# Fitting a minibinder to the oily and charged surface of HigA

A surface that mixes oily side chains with acidic ones poses a chemical problem: a binder must cover the first without stripping water from the second and leaving them unpartnered. A 94-residue minibinder faced such a surface on a bacterial addiction module antidote protein of the HigA family. All structures and outcomes here came from computation, not from laboratory measurement.

Target: MAIAREQLKDMDFRDVATGILLAPVHPGEVLLQDFIEPLGLTRYKVAKLAGVQQRRIDEICAGTRGVTGDTALRLARLFGTDAAFWVNLQAQYDLETTYRALHERIEAEVTPLALAA

Starting binder: SFDFLEFAFRIFVQGDGDDDEEKLRVLFEMIKEILKSGSSENIEELAKILKKFVKYAKKKKIPLRKIKRFLYMIFSYFGATEAIPLIDYAISQA

The predicted pose of the binder on its target:
């Protein structure tokens, strides 16, 4: 269903405010809280169904192991997503954590090329 | 066949269909359409819609962490990784 911009003008969205910076989202948090738990599964069952050791699923869910291409393909097949979904979550986590930790250093060490307009 | 984003949205709201849930539905559909287009020309519009989405999700007392995870899932589904900073921006402004 497509929603026209004119419909948005008729709706009243005015009454909220705040500001907080949240920690980056690890793909394992998504796996655990948005797939495993809502589907009534366990990390053990997911590991068994995905054909991997339980330690791999446990470490991913705990945020201590990233999602590789192999794991992304297995989770995609298991849950009916694209493998890119899992790869994108991992890439976002890596970029965001690296940006927060290192961006000032990178900006000091690396000068953009002077590409003329 | 299986509409993962629709499943995720229903889990996200877990509601009884009140007016705020209806506003979240409208905004969710708009976010999907903008991201599906893949055009950076809609960045200002996307930012406005995200701020409204966060405001109404907070009004329904949905935890900020769950809001952030939900928006990350949508953006990752459409491969909009360069636009992810807009999520933190919307949360900080809402």
């Amino acid at each position: 269903m497509a929603i026209a911009r004119e419909q948005l003008k008729d709706m009243d969205f005015r009454d909220v405010a705040t500001g907080i910076l949240l920690a980056p989202v690890h793909p394992g948090e998504v796996l655990l809280q948005d797939f495993i738990e809502p589907l009534g599964l366990t990390r053990y069952k997911v590991a068994k169904l995905a054909g991997v050791q339980q330690r791999r699923i446990d470490e991913i869910c705990a945020g201590t192991r990233g999602v590789t291409g192999d794991t992304a393909l297995r989770l995609a097949r298991l849950f009916g997503t694209d493998a890119a979904f899992w790869v994108n979550l991992q890439a976002q986590y890596d970029l965001e954590t690296t940006y927060r930790a290192l961006h000032e250093r990178i900006e000091a060490e690396v000068t953009p090329l002077a590409l003329a307009a | 066949s299986f509409d993962f984003l629709e499943f995720a949205f229903r889990i996200f709201v877990q509601g009884d269909g009140d007016d705020d849930e209806e506003k979240l539905r409208v905004l969710f559909e708009m976010i999907k359409e903008i991201l599906k287009s893949g055009s950076s020309e809609n960045i200002e519009e996307l930012a406005k819609i995200l701020k409204k989405f966060v405001k109404y999700a907070k009004k329904k007392k949905i935890p900020l962490r769950k809001i952030k995870r939900f928006l990350y899932m949508i953006f990752s589904y459409f491969g909009a990784t360069e636009a992810i900073p807009l999520i933190d921006y919307a949360i900080s402004q809402a």

Each design made substitutions in the baseline, the best binder so far. Only designs predicted to improve on it were carried forward.

## 1. Leu64 and Arg69

The first design put phenylalanine in place of Leu64, which touched target Ile20, and leucine in place of Arg69, which formed salt bridges with target Glu29 and Asp34. It behaved as a severely compromised binder in the prediction. Phe64 added target Leu22, but Leu69 could not pair with the acids, a likely source of the loss.

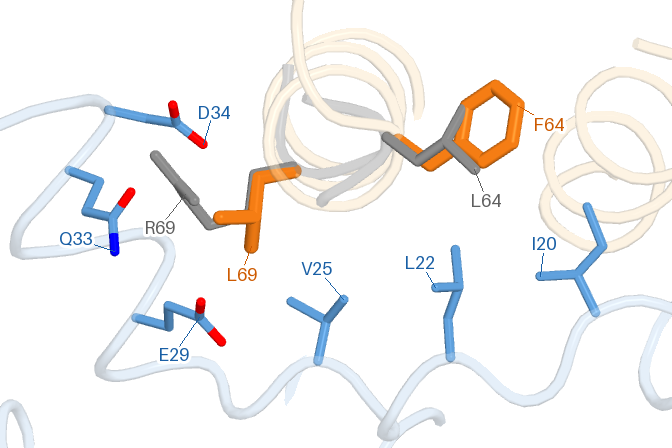
Leu69 and Phe64 (orange) replace the old side chains (gray) near target Ile20, Leu22, Glu29 and Asp34 (blue). In every panel, a dashed line is a polar contact in that particular model; the text counts only contacts that most of the models share.

## 2. Leu64, Arg69 and Ala94

The same positions received glutamate in place of Leu64 and methionine in place of Arg69, with leucine in place of noncontacting Ala94. Predicted affinity fell sharply. No reliable arrangement of the complex emerged, so contacts could not explain why.

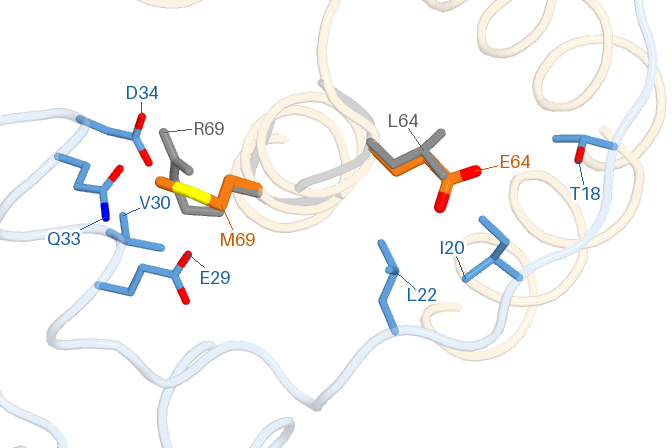
Met69 and Glu64, overlaid on the baseline pose near target Ile20, Glu29 and Asp34.

## 3. Lys23 and Lys52

Leucine went in place of Lys23 and isoleucine in place of Lys52, both off the interface. Relative to the baseline, modelled association was essentially unaltered. Neither newcomer reached the target.

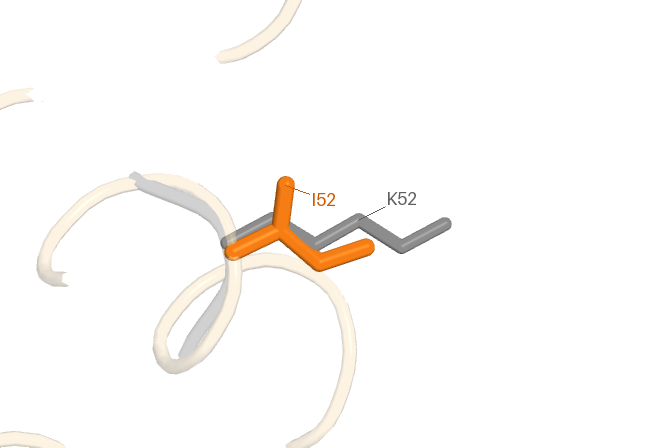
Isoleucine in place of Lys52, with no target residue nearby.

## 4. Phe4, Lys23 and Lys52

Arginine went in place of Phe4, which lay against target Phe35 and Phe85, with isoleucine in place of Lys23 and tryptophan in place of Lys52. The prediction was a compromised binder. Arg4 hydrogen-bonded to the backbone of target Gly80, while the other two remained out of contact. Lost aromatic packing was the probable cost.

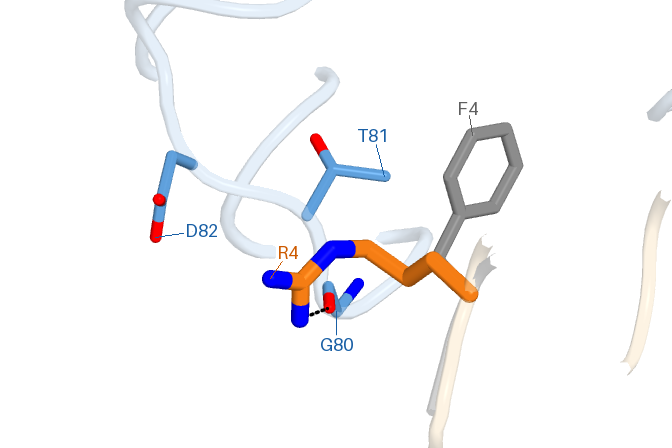
Arginine in place of Phe4, near target Gly80, Thr81 and Asp82.

## 5. Glu29 and Tyr56

This design put arginine in place of the binder's Glu29 and phenylalanine in place of Tyr56, neither a contact residue. Expected affinity stayed put, and both positions remained clear of the target.

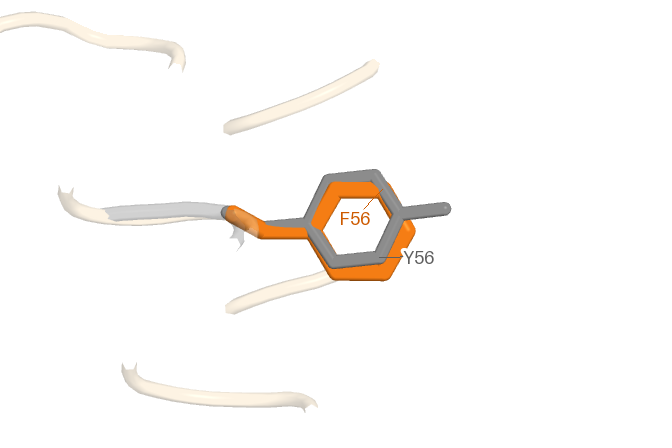
Phenylalanine in place of Tyr56, away from the target.

## 6. Lys68 and Ser76

Arginine went in place of Lys68, which paired with target Glu96, and methionine in place of Ser76, which touched target Phe85 and Leu89. Predicted association hardly changed. Arg68 kept the salt bridge and Met76 covered the same patch, apparently an even trade.

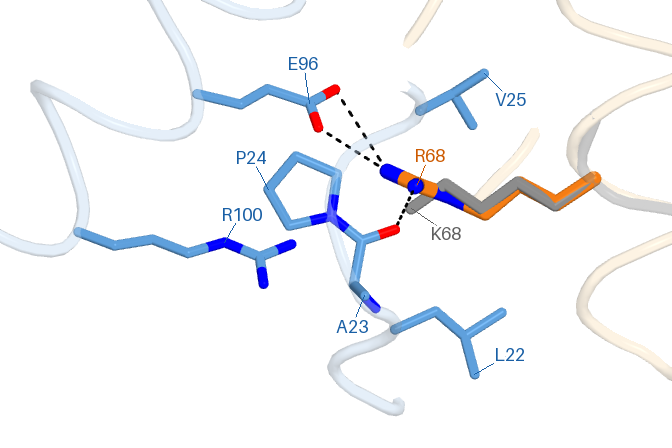
Arginine in place of Lys68, near target Leu22, Ala23 and Glu96.

## 7. Leu27, Thr81 and Ile91

Aspartate went in place of noncontacting Leu27, isoleucine in place of Thr81, which touched target Asn88 and Gln92, and leucine in place of Ile91, which grazed target Ile20 and Leu22. The design was computed to match the baseline. Ile81 lost target Gln92, perhaps offset by Leu91's backbone hydrogen bonding to target Thr18.

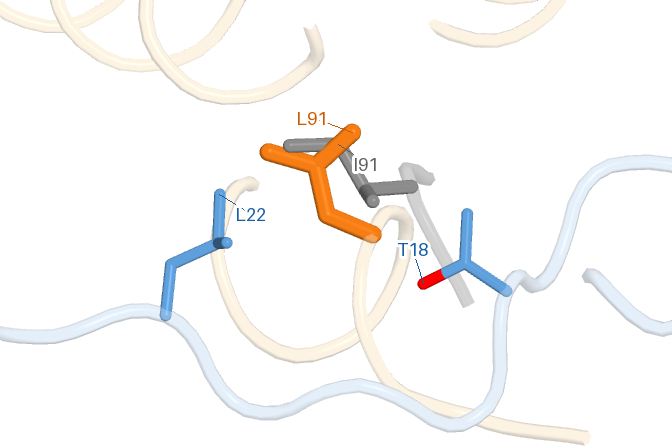
Leucine in place of Ile91, near target Thr18 and Leu22.

## 8. Phe7, Glu45 and Met73

Isoleucine went in place of Phe7, which touched target Leu39, asparagine in place of noncontacting Glu45, and leucine in place of Met73, which spanned target Val30, Asp34 and Phe85. Predicted affinity dropped steeply. Ile7 lost contact and Leu73 kept only target Phe85, suggesting that these branched side chains lacked the reach.

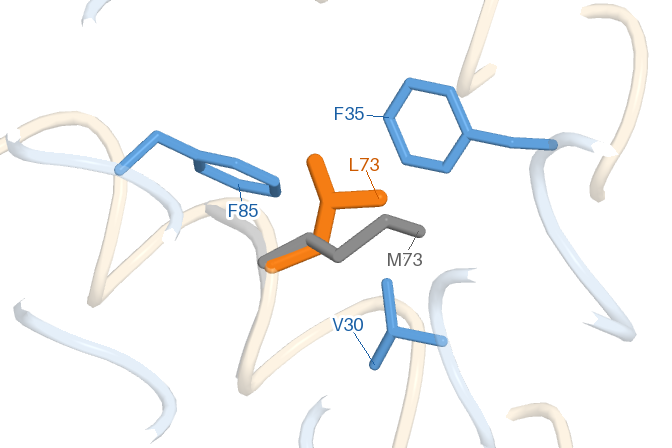
Leucine in place of Met73, near target Val30, Phe35 and Phe85.

## 9. Arg65, Ser76 and Thr81

Asparagine went in place of Arg65, which engaged target Glu29 and nearby backbone. Glycine in place of Ser76 and leucine in place of Thr81 changed two neighbors of target Asn88. Together they greatly weakened the modelled association. Asn65 only skimmed the target, Gly76 lost serine's packing, and Leu81 lost target Gln92. Glycine may also have loosened the helix, but no cause was isolated.

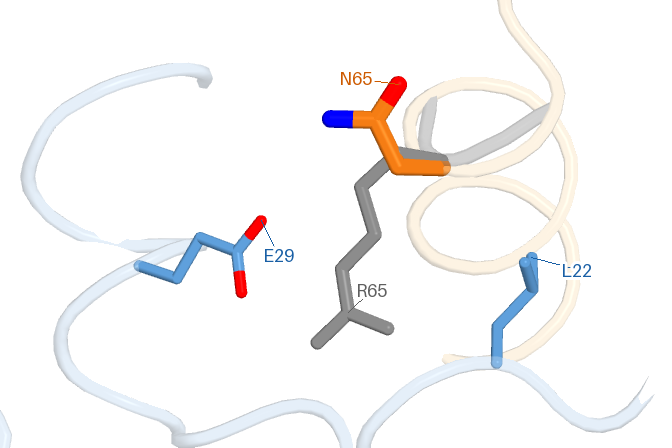
Asparagine in place of Arg65, near target Leu22 and Glu29.

## 10. Lys52, Arg65 and Gln93

Glutamate in place of Arg65 reversed the charge facing target Glu29. Off the interface, glutamine went in place of Lys52 and methionine in place of Gln93. The design behaved much like the baseline in the prediction. Glu65 lost the salt bridge and backbone bonds and sat near a like charge, so Arg65's contacts were apparently dispensable.

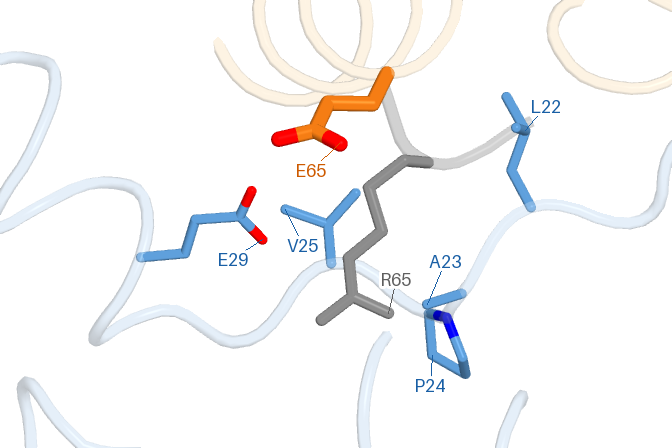
Glutamate in place of Arg65, near target Ala23, Pro24 and Glu29.

## 11. Lys68, Ile84 and Ala94

Glutamate went in place of Lys68, the partner of target Glu96, lysine in place of Ile84, which touched target Gln92, and arginine in place of noncontacting Ala94. Expected affinity held steady. Glu68 still lay against target Leu22 and Val25, Lys84 met target Glu96, and Arg94 made only glancing contact. Packing may have mattered more than charge at position 68.

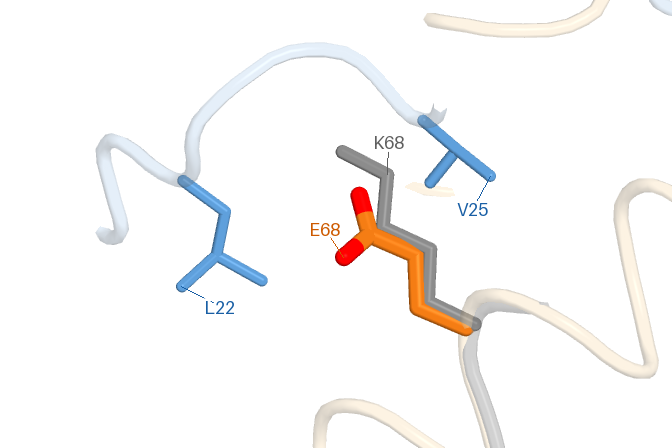
Glutamate in place of Lys68, near target Leu22 and Val25.

## 12. Lys51 and Tyr72

Arginine went in place of noncontacting Lys51, and phenylalanine in place of Tyr72, which touched target Val25 and Gln92 and hydrogen-bonded to target Glu96. The pair strengthened the predicted association and entered the baseline. Arg51 made no lasting contact, while Phe72 lost the hydrogen bond and gained target Leu89. A ring without a hydroxyl plausibly suited this oily patch better, though neither substitution was tested alone.

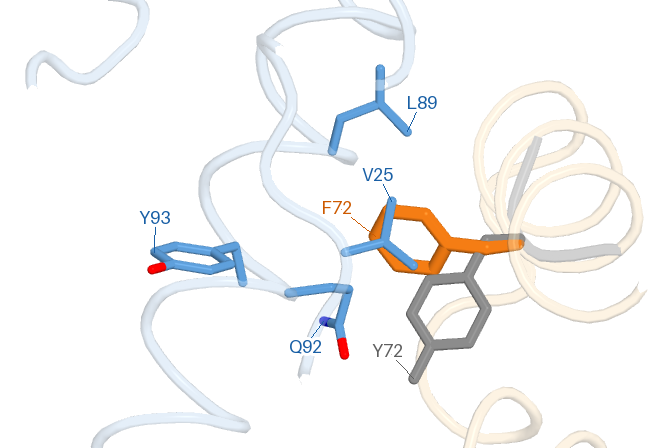
Phenylalanine in place of Tyr72, near target Val25, Leu89 and Gln92.

## 13. Phe72 and Glu82

Leucine went in place of Phe72 on that patch, and lysine in place of Glu82, which paired with target Arg5. The prediction was a binder equivalent to the new baseline. Lys82 lost the salt bridge, but Leu72 retained target Val25 and Leu89, suggesting that a nonpolar side chain sufficed without a ring.

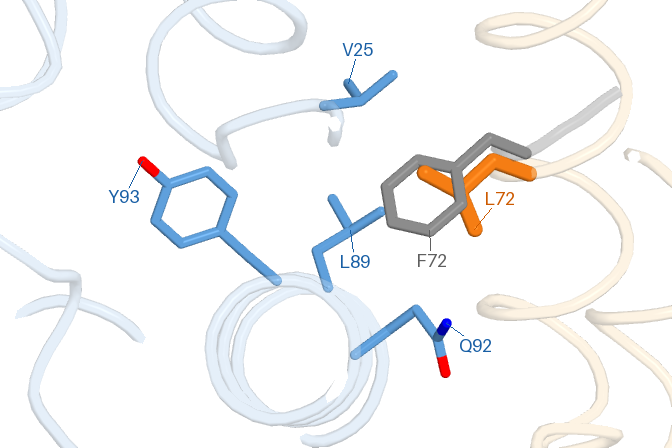
Leucine in place of Phe72, near target Val25 and Leu89.

## 14. Arg65 and Arg69

Threonine went in place of Arg65 and glutamine in place of Arg69, both partners of target Glu29. Computed affinity decreased. Thr65 scarcely met the target, and Gln69 hydrogen-bonded to target Gln33 and Asp34 without salt bridges. Since design 10 had tolerated losing Arg65, the missing charge at 69 was the likelier cause.

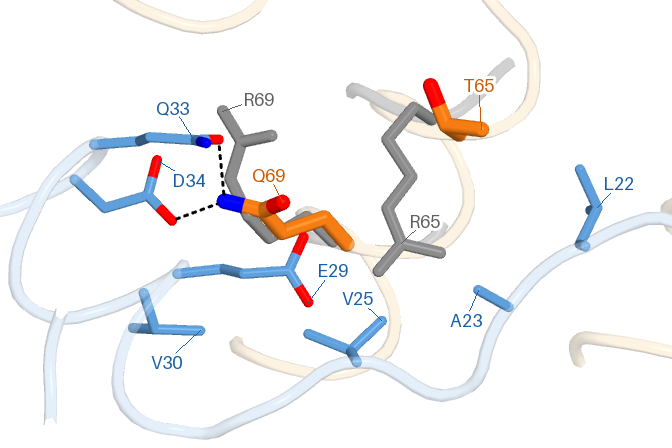
Gln69 and Thr65 in place of arginines, near target Leu22, Glu29, Gln33 and Asp34.

## 15. Glu41 and Ala80

Glutamine went in place of Glu41 and serine in place of Ala80, loop residues without stable target contacts. Modelled association remained about the same, and neither replacement engaged the target.

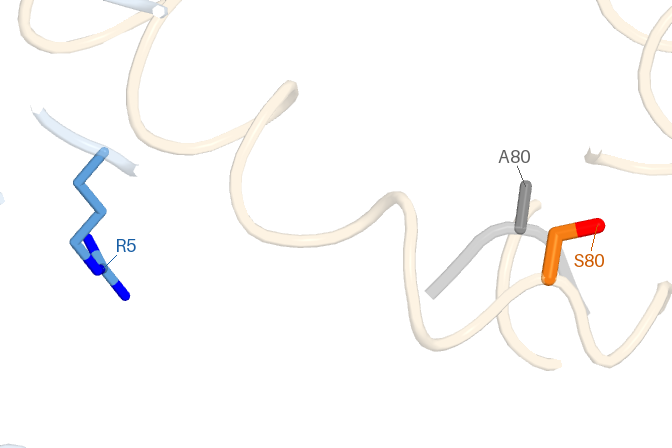
Serine in place of Ala80, near target Arg5.

## 16. Arg69, Glu82 and Ile91

Tryptophan went in place of acid-pairing Arg69, tyrosine in place of Glu82, the partner of target Arg5, and valine in place of Ile91, which brushed target Leu22. The design was predicted to be a far poorer binder. Its placement was too uncertain to read contacts, but the result fitted the earlier losses of Arg69.

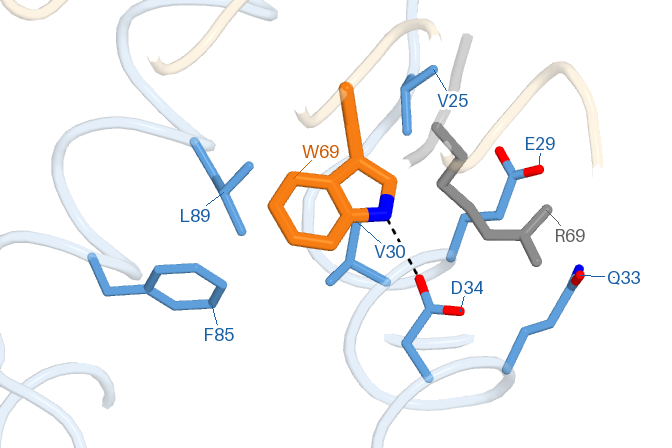
Tryptophan in place of Arg69, near target Glu29, Gln33 and Asp34.

## 17. Phe4, Ser76 and Tyr77

Three neighbors of target Phe85 changed: histidine in place of Phe4, alanine in place of Ser76 and glutamine in place of Tyr77. Predicted affinity increased, making this the baseline. His4 kept the aromatic contacts and added target Thr81, Ala76 gained a backbone hydrogen bond to target Gln92, and Gln77 hydrogen-bonded to target Asp82. Better polar pairing and alanine's preference for helices may both have helped, but the credit could not be divided.

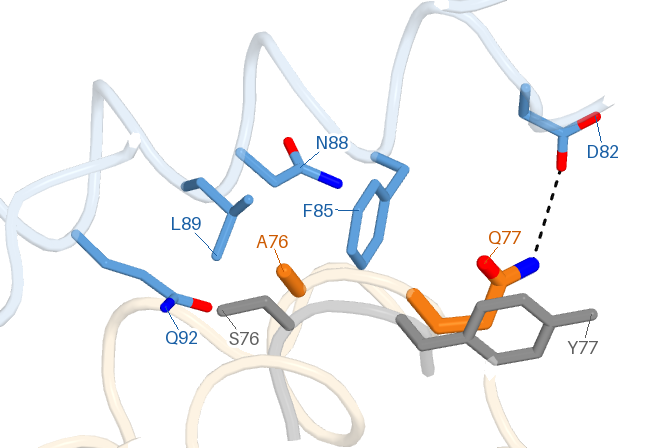
Alanine in place of Ser76 and glutamine in place of Tyr77, near target Asp82, Phe85 and Gln92.

## 18. Glu82 and Ile84

Histidine went in place of Glu82, now only grazing target Ile3, and methionine in place of Ile84, which touched target Gln92. Computed association was little altered. His82 rested against target Arg5 and Met84 kept the old contact, apparently adding little.

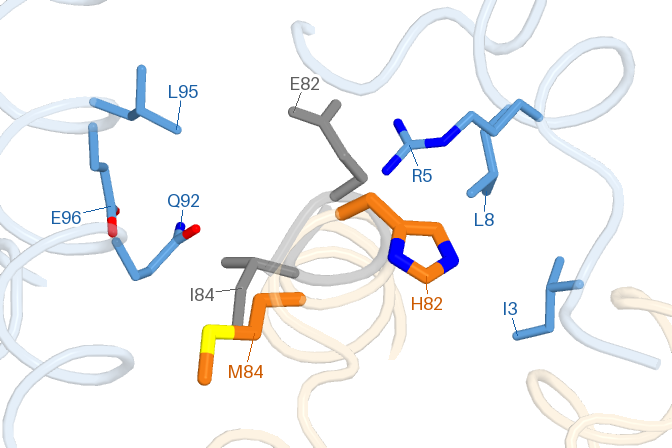
The His82 and Met84 substitutions, near target Arg5 and Gln92.

## 19. Phe7 and Ala76

Isoleucine went in place of Phe7, which covered target Pro38 and Leu39, and leucine in place of Ala76, which nestled against target Phe85, Asn88 and Leu89. The prediction was a badly compromised binder. The binder shifted, Ile7 lost contact, and Leu76 lost target Phe85. Bulky methionine had been tolerated at 76, so suspicion fell on Ile7, shared with design 8, though leucine's branching may have contributed.

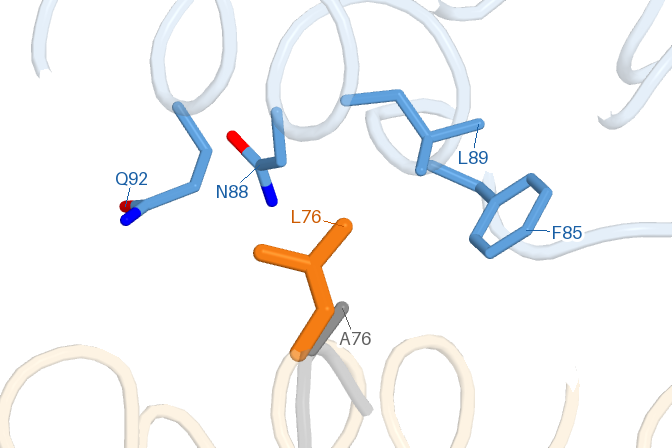
Leucine in place of Ala76, near target Phe85, Asn88 and Leu89.

## What the target wanted

Design 17 was the overall best, predicted to bind far better than the start. It carried His4, Arg51, Phe72, Ala76 and Gln77.

Final binder: SFDHLEFAFRIFVQGDGDDDEEKLRVLFEMIKEILKSGSSENIEELAKILRKFVKYAKKKKIPLRKIKRFLFMIFAQFGATEAIPLIDYAISQA

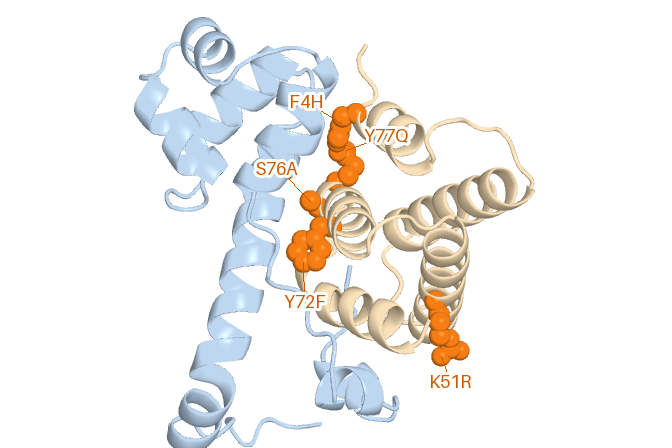
The final complex, with the target pale blue, the binder pale orange and substituted side chains as orange spheres.

The predictions favored an interface centered on the binder's fourth helix. Arginine at 69 paired with target Glu29 and Asp34, and every design replacing it fared worse. Beside it, the preferred arrangement had nonpolar phenylalanine or leucine at 72, long, flexible methionine at 73, and alanine at 76 together with hydrogen-bonding glutamine at 77. On the first helix, the predictions favored rings: histidine or phenylalanine at 4, against target Phe35 and Phe85, and phenylalanine at 7, against target Pro38 and Leu39.

They argued against arginine at 4, isoleucine at 7, leucine at 73, and glycine or leucine at 76, although each came with other substitutions. Charge reversals at 65, 68 and 82 were tolerated, so the salt bridges most worth protecting appeared to be those of Arg69.